The starting design, an 89-residue minibinder, laid its second and fourth helices against a largely nonpolar helical face of a bacterial Metanogen output domain-containing protein.

Target sequence: MATEEKKKENLLEMLSYTVFGLAQGMWELFGDSSFATSTTIGDMMVARAEKAAGLEVQGETPDEILTEIVRLSVDELGLMEDGKAVFTGDHITIECDHCKGCTMCNGLQSHGVQPFYCSMFCMASSALREGTGHKNRFLSRKYDEGTKTCTIEIQTMQ

Starting binder: SEFFDLDEFDGDMSPKDVAKAAVKLTFYLMDLVSDFLNGKDIDSEELQKQIDKIKKKIEKMDENDPNGKIIGFMLKTLLPTLEQVLKLN

Computed backbone of the complex, before any changes:
Amino acid sequence: MATEEKKKENLLEMLSYTVFGLAQGMWELFGDSSFATSTTIGDMMVARAEKAAGLEVQGETPDEILTEIVRLSVDELGLMEDGKAVFTGDHITIECDHCKGCTMCNGLQSHGVQPFYCSMFCMASSALREGTGHKNRFLSRKYDEGTKTCTIEIQTMQ
Amino acid sequence: SEFFDLDEFDGDMSPKDVAKAAVKLTFYLMDLVSDFLNGKDIDSEELQKQIDKIKKKIEKMDENDPNGKIIGFMLKTLLPTLEQVLKLN
């Protein structure tokens, strides 16, 4: 008979499989249209992070907003060990160091599921849309296993 | 610990709105599991009521309707984890 601690670990693992299956199923049903949900995912993630931290995301410029999202992800959520966002023209590069979401994202991408669910993309898209009104387009996600770093490329549309 | 309003899946929803509602349902499940694992009180009677509503919704889904197919998939995928939370609570 499993201990109570083991039962809770199994429940968390069961939840992880459920979320993985839902993301894969959404991609199979909607394809590229799944990216229409990224801002909704981001809205819900940012709201929960703000509640946990007791703050609201601040910033007037895209750079200020993305800096706050990275800070929130590192300092308040512990989602990743470090990160930075660079805004160059209409392009955004987000580098994420040891992001907790990468195991799921890597698994889903290996099954051909584009990362409409990526936490950093979703939160960045949500916060930029809220703070600037700009829409954002996903360009790429690349993961380096050797360094445990994820690089996300986004194009903002003014 | 707030329970999702299943009536949100009623009517002629656009595919985009169905997808967004499915995301909200997924976050409901994540919130519920998180609350349980952190030792927060879960209202077993209300959770059972929601599980019963989900089962009835699945039974009434028209699988020839594209929205019904999507909603049915989401509910069937979520249900085992909801039932496990109830069992462990």
């Amino acid at each position: 008979m499993a201990t109570e601690e083991k039962k809770k670990e199994n429940l968390l693992e069961m939840l992880s499989y459920t979320v993985f299956g839902l993301a894969q199923g959404m991609w199979e049903l909607f394809g590229d249209s799944s990216f229409a949900t990224s801002t909704t995912i981001g809205d819900m993630m940012v709201a929960r992070a703000e509640k946990a931290a007791g703050l609201e995301v601040q910033g007037e410029t895209p750079d200020e907003i993305l800096t706050e999202i990275v800070r929130l992800s590192v300092d308040e959520l512990g989602l990743m060990e470090d990160g930075k966002a660079v805004f160059t023209g209409d392009h955004i590069t987000i580098e994420c160091d040891h992001c907790k979401g990468c195991t799921m994202c890597n698994g889903l991408q290996s099954h051909g599921v584009q990362p409409f669910y990526c936490s950093m993309f979703c939160m960045a898209s949500s916060a930029l849309r809220e703070g600037t009104g700009h829409k954002n387009r996903f360009l790429s996600r690349k993961y380096d296993e050797g360094t445990k770093t994820c690089t996300i490329e986004i194009q903002t549309m003014q | 610990s707030e329970f999702f309003d299943l009536d949100e899946f009623d009517g002629d929803m656009s595919p985009k709105d169905v997808a967004k509602a499915a995301v909200k349902l997924t976050f409901y499940l994540m919130d519920l599991v998180s609350d349980f694992l952190n030792g927060k009180d879960i209202d077993s009677e209300e959770l059972q009521k929601q599980i019963d509503k989900i089962k009835k919704k699945i039974e009434k889904m028209d699988e020839n309707d594209p929205n019904g197919k999507i909603i049915g998939f989401m509910l069937k995928t979520l249900l085992p984890t909801l039932e496990q939370v109830l069992k462990l609570n």

On binder helix 2, V23 and F27 met the target's I41, while D31 formed a salt bridge with target R48. On helix 4, F73, M74, T77 and L78 gathered around target L22. Both helices reached target L11.

Nothing was measured in the laboratory: structures were computed, and each effect was judged from the modelled interface. Every mutant was built on the best design so far, called the template.

Relative to the starting template, P15->E + T26->Q + L37->M made a poorer predicted binder. Binder Q26 touched target V19 as well as L22, placing a polar amide among hydrocarbon side chains, where it may have been poorly accommodated. E15 leaned on target F30, and M37 kept target K8 but lost L12. No single change could be blamed.

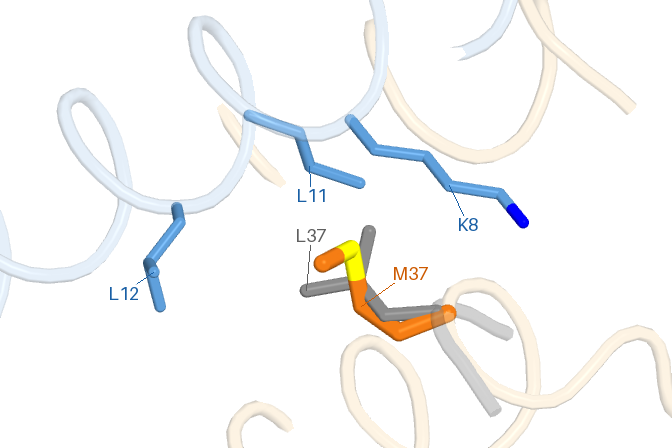
L37->M beside target K8, L11 and L12, with the old side chain gray, the new one orange and target residues blue. Dashes in these pictures mark polar contacts in a single prediction; the discussion ignores those that don't recur across predictions.

In predicted binding, the D31->Y + I70->F mutant paralleled the template. Binder Y31 rested against target R48 in place of the salt bridge, and F70 added target M26 to its contacts with L29 and F30. Either the ion pair was dispensable or the new packing made up for it.

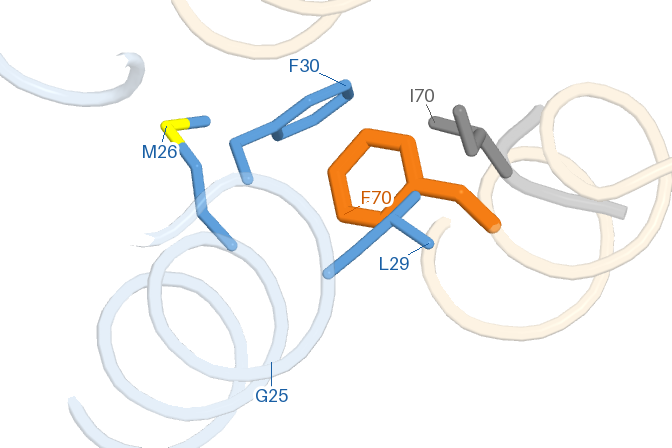
I70->F with target G25, M26, L29 and F30.

L37->K + I70->Y was expected to leave the binder holding the target far less tightly. Binder K37 gained a backbone hydrogen bond to target K8 but set two lysines side by side. Y70 left target F30 and hydrogen-bonded to the backbone of L22, while contacts at the start of binder helix 2 rearranged. Charge repulsion or a disruptive hydroxyl could have outweighed the new bonds.

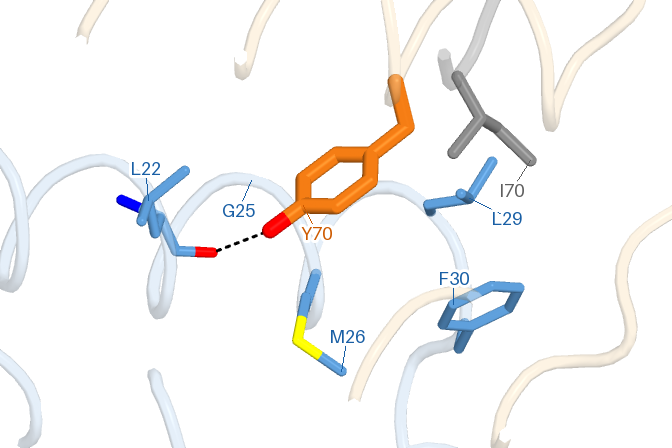
I70->Y with target L22, G25, M26, L29 and F30.

The computed verdict on T26->V + L29->Y + L88->K was much worsened binding. Binder V26 still met target L22, but Y29 lost the leucine's contact with target L15. K88 gave up target L11 and put its positive charge near K7. Lost nonpolar packing and repulsion were both plausible causes.

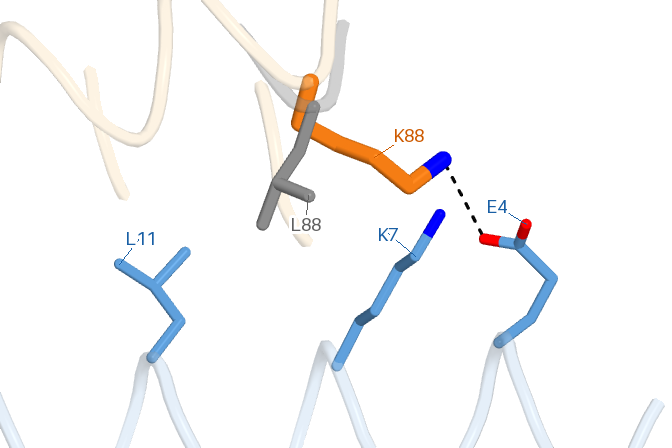
L88->K with target E4, K7 and L11.

Compared with the template, L37->V + Q50->Y made a better predicted binder. Binder V37 kept target K8 and L12 and added a backbone hydrogen bond to K8. K37 had made that bond too, so the compact, uncharged side chain may have mattered more. Position 50, on helix 3, made no lasting target contact before or after, though an indirect effect remained possible. This mutant became the template.

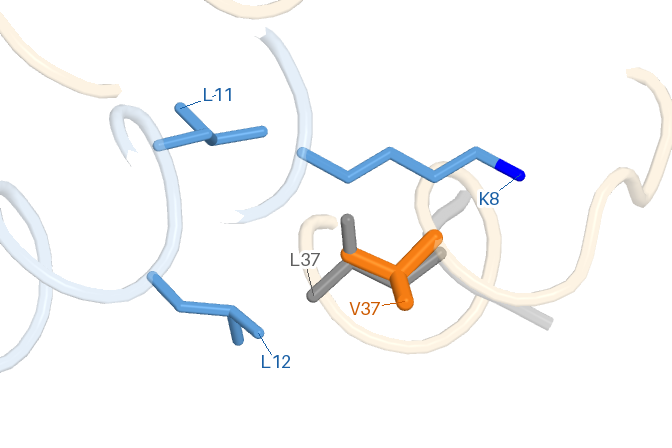
L37->V with target K8, L11 and L12.

The V23->L + M74->V + P80->E mutant fell far short of the template in modelled binding. It could not be placed on the target with confidence, so its contacts were unknown. In the template, binder V23 had fitted against target T37, T40 and I41, M74 had covered L22 and M26, and P80 had only grazed M14. Enlarging one central side chain while shortening another may have spoiled the fit.

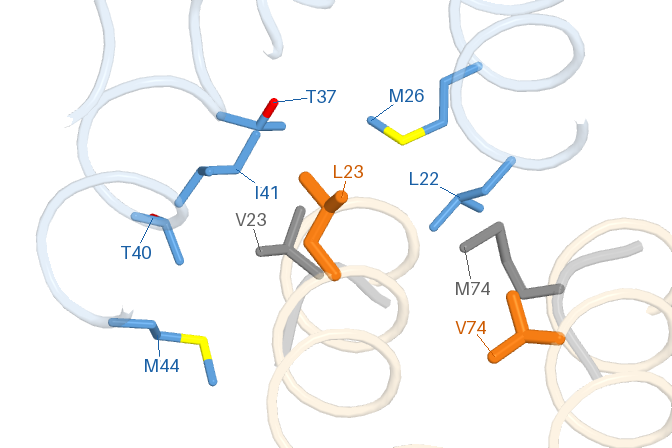
V23->L and M74->V with target L22, M26, T37, T40, I41 and M44.

By prediction, F73->H + T81->Y left the binder gripping much more weakly. Again no reliable binding arrangement emerged. Binder F73 had lain over target L22, G25 and L29, a nonpolar patch presumably less suited to histidine. T81 had hydrogen-bonded to target T18, where a tyrosine may have lacked room.

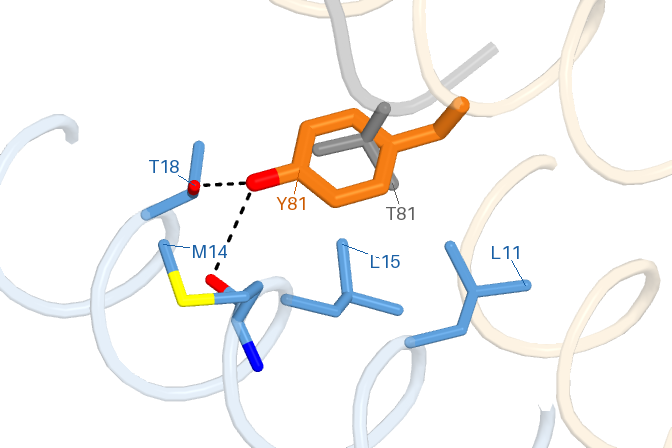
T81->Y with target L11, M14, L15 and T18.

For K20->Y + V23->T, the predicted result was a steep decline in binding. Binder Y20 settled on target T40, which the lysine had only brushed. T23 abandoned target T37, T40 and I41 for M44. Threonine is nearly the shape of valine, so its hydroxyl was a suspect, although the tyrosine could also have shifted the helix.

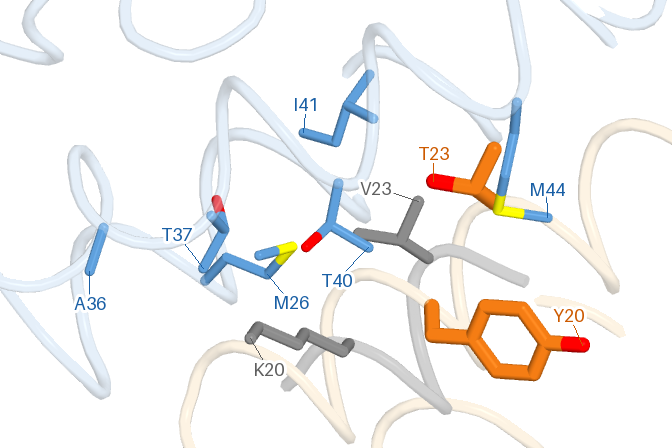
K20->Y and V23->T with target M26, A36, T37, T40, I41 and M44.

Against the template, A19->M + M74->F gave a stronger predicted binder. Binder A19 had reached only target F30, whereas the long, flexible methionine also met M26, S33 and T37. F74 kept target L22 and M26, now with a broad ring. Fuller packing on either side of target M26 was a likely reason, and both changes were carried forward.

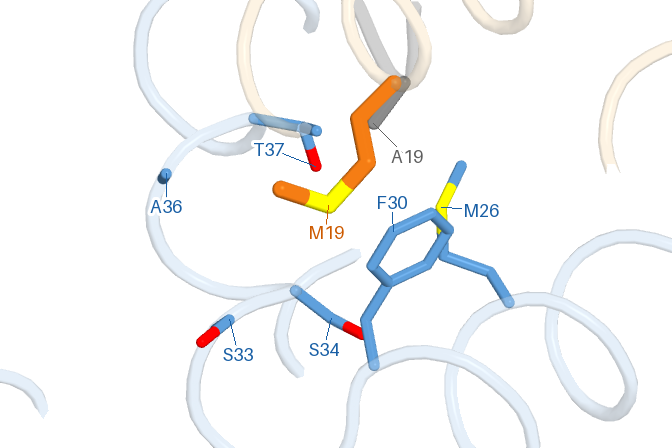
A19->M with target M26, F30, S33, S34, A36 and T37.

The M19->R + K24->E mutant matched the template in computed binding and was not adopted. Binder R19 kept all the methionine's partners and added a hydrogen bond to the backbone of target S33, while E24 lay on target M44 as the lysine had. Reach, more than charge, seemed to count at these positions.

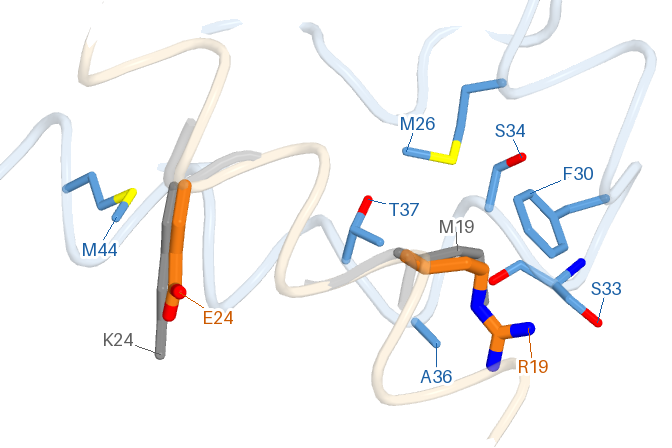
M19->R and K24->E with target M26, F30, S33, S34, A36, T37 and M44.

F74->M + P80->K was predicted to loosen binding greatly. The restored binder M74 touched target L22 but not M26, and binder T26 and M30 lost their contacts with target L22 and L15. This pointed to the value of the ring. However, K80, which made no lasting target contact, may have altered helix 4 by replacing its proline.

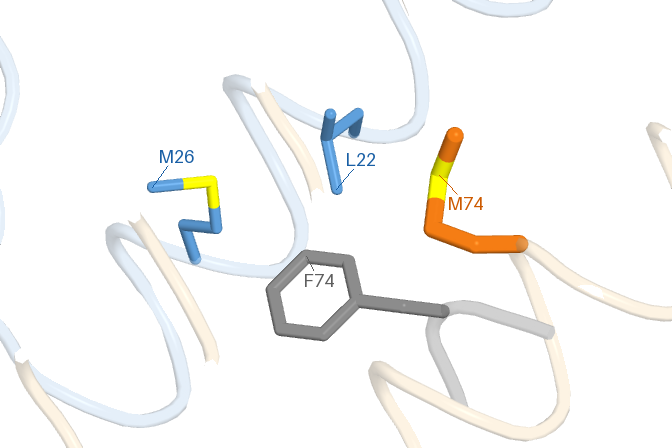
F74->M with target L22 and M26.

The modelled verdict on F27->N + L29->F was sharply reduced binding. Binder F27 had spanned target I41, M44, M45 and R48, but the small, polar asparagine retained only M44. F29, like Y29 earlier, failed to keep target L15. Uncovering the broad patch beneath F27 probably contributed.

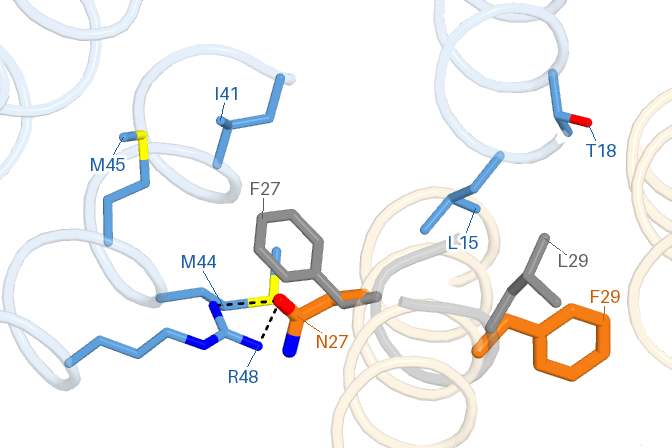
F27->N and L29->F with target L15, T18, I41, M44, M45 and R48.

Relative to the template, Q84->L + L88->F made an equivalent predicted binder. Binder L84 met the same target L11 and M14 as the glutamine. F88 kept target K7 but lost L11, while binder F36 picked up target K7 and K8. The added hydrophobicity brought no evident gain, and the template stood.

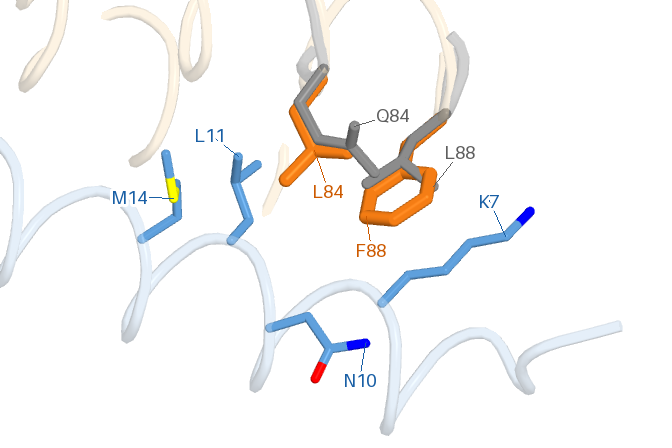
Q84->L and L88->F with target K7, N10, L11 and M14.

The D43->S + T81->V + Q84->M mutant outperformed the template in predicted binding. Binder V81 traded a hydrogen bond with target T18 for nonpolar contact, and M84 added target N10 to L11 and M14. Binder K20, V23 and K24 also engaged target T40, while loop position 43 still made no lasting contact. Closer packing may have explained the gain, though no change was tested alone. All three entered the template.

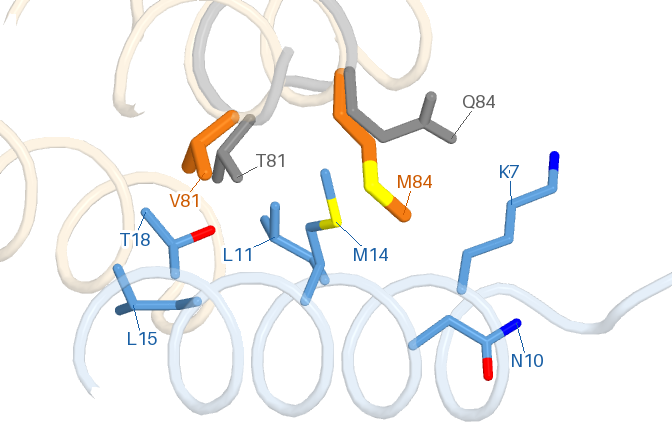
T81->V and Q84->M with target K7, N10, L11, M14, L15 and T18.

I70->A + L88->M was expected to leave the binder holding about as tightly. Even alanine at binder position 70 still touched target F30, and M88 extended from target K7 to K8 and L11. Binder M19 regained target M26 and S33, but the contacts with T40 disappeared, perhaps an even exchange. The template was kept.

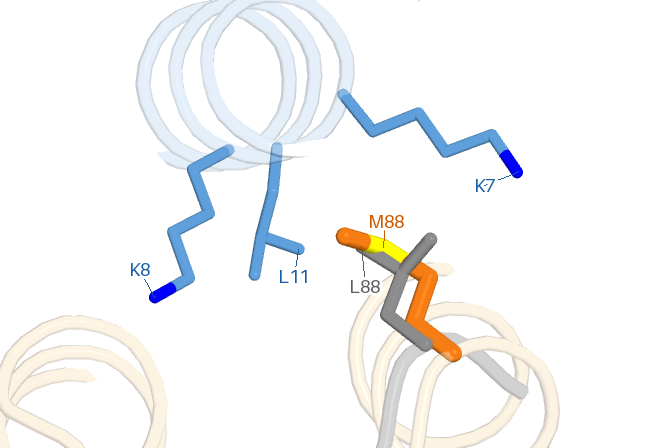
L88->M with target K7, K8 and L11.

For K16->L + I70->A, the computed verdict was steady binding. Binder L16 rested on target A36 as the lysine had, and A70 again met target F30, with the same shifts around M26, S33 and T40. Position 70 apparently needed little bulk. Neither change was retained.

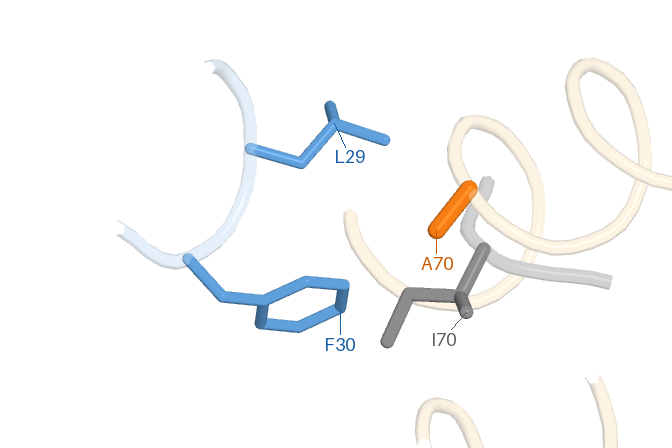
I70->A with target L29 and F30.

The best design therefore carried A19->M + L37->V + D43->S + Q50->Y + M74->F + T81->V + Q84->M. It had a confidently modelled interface and was predicted to bind far better than the starting design.

Final binder: SEFFDLDEFDGDMSPKDVMKAAVKLTFYLMDLVSDFVNGKDISSEELQKYIDKIKKKIEKMDENDPNGKIIGFFLKTLLPVLEMVLKLN

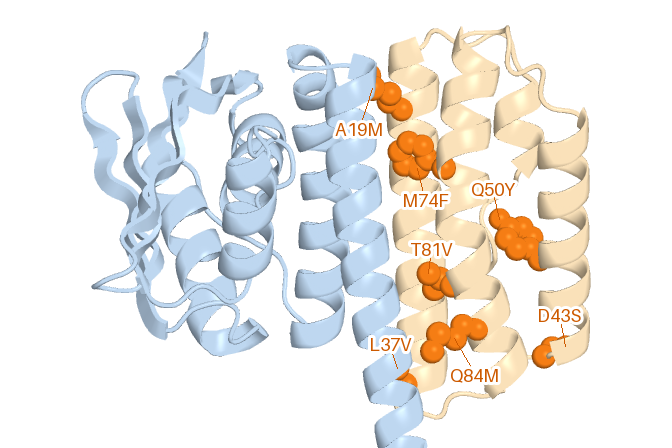
The whole final complex, with the target pale blue, the binder pale orange and side chains differing from the start as orange spheres.

Overall, the predictions favored close nonpolar packing from both helices, although combined changes left individual contributions uncertain. The interface appeared to rest on binder V23 and F27 around target I41, and on the rings of F73 and F74 around target L22. The favored designs also had a long side chain at binder position 19 reaching target F30 and T37, compact valines at 37 and 81 against target L12 and T18, and methionine at 84 over target N10, L11 and M14. Binder positions 16, 24, 31 and 70 allowed some variety, and extra hydrogen bonds did not ensure a gain.

The predictions disfavored mutants with polar replacements at binder positions 23, 27 or 73, lysines beside target K7 or K8, aromatic rings at binder position 29, tyrosine at 70 or 81, or a charged residue in place of binder P80.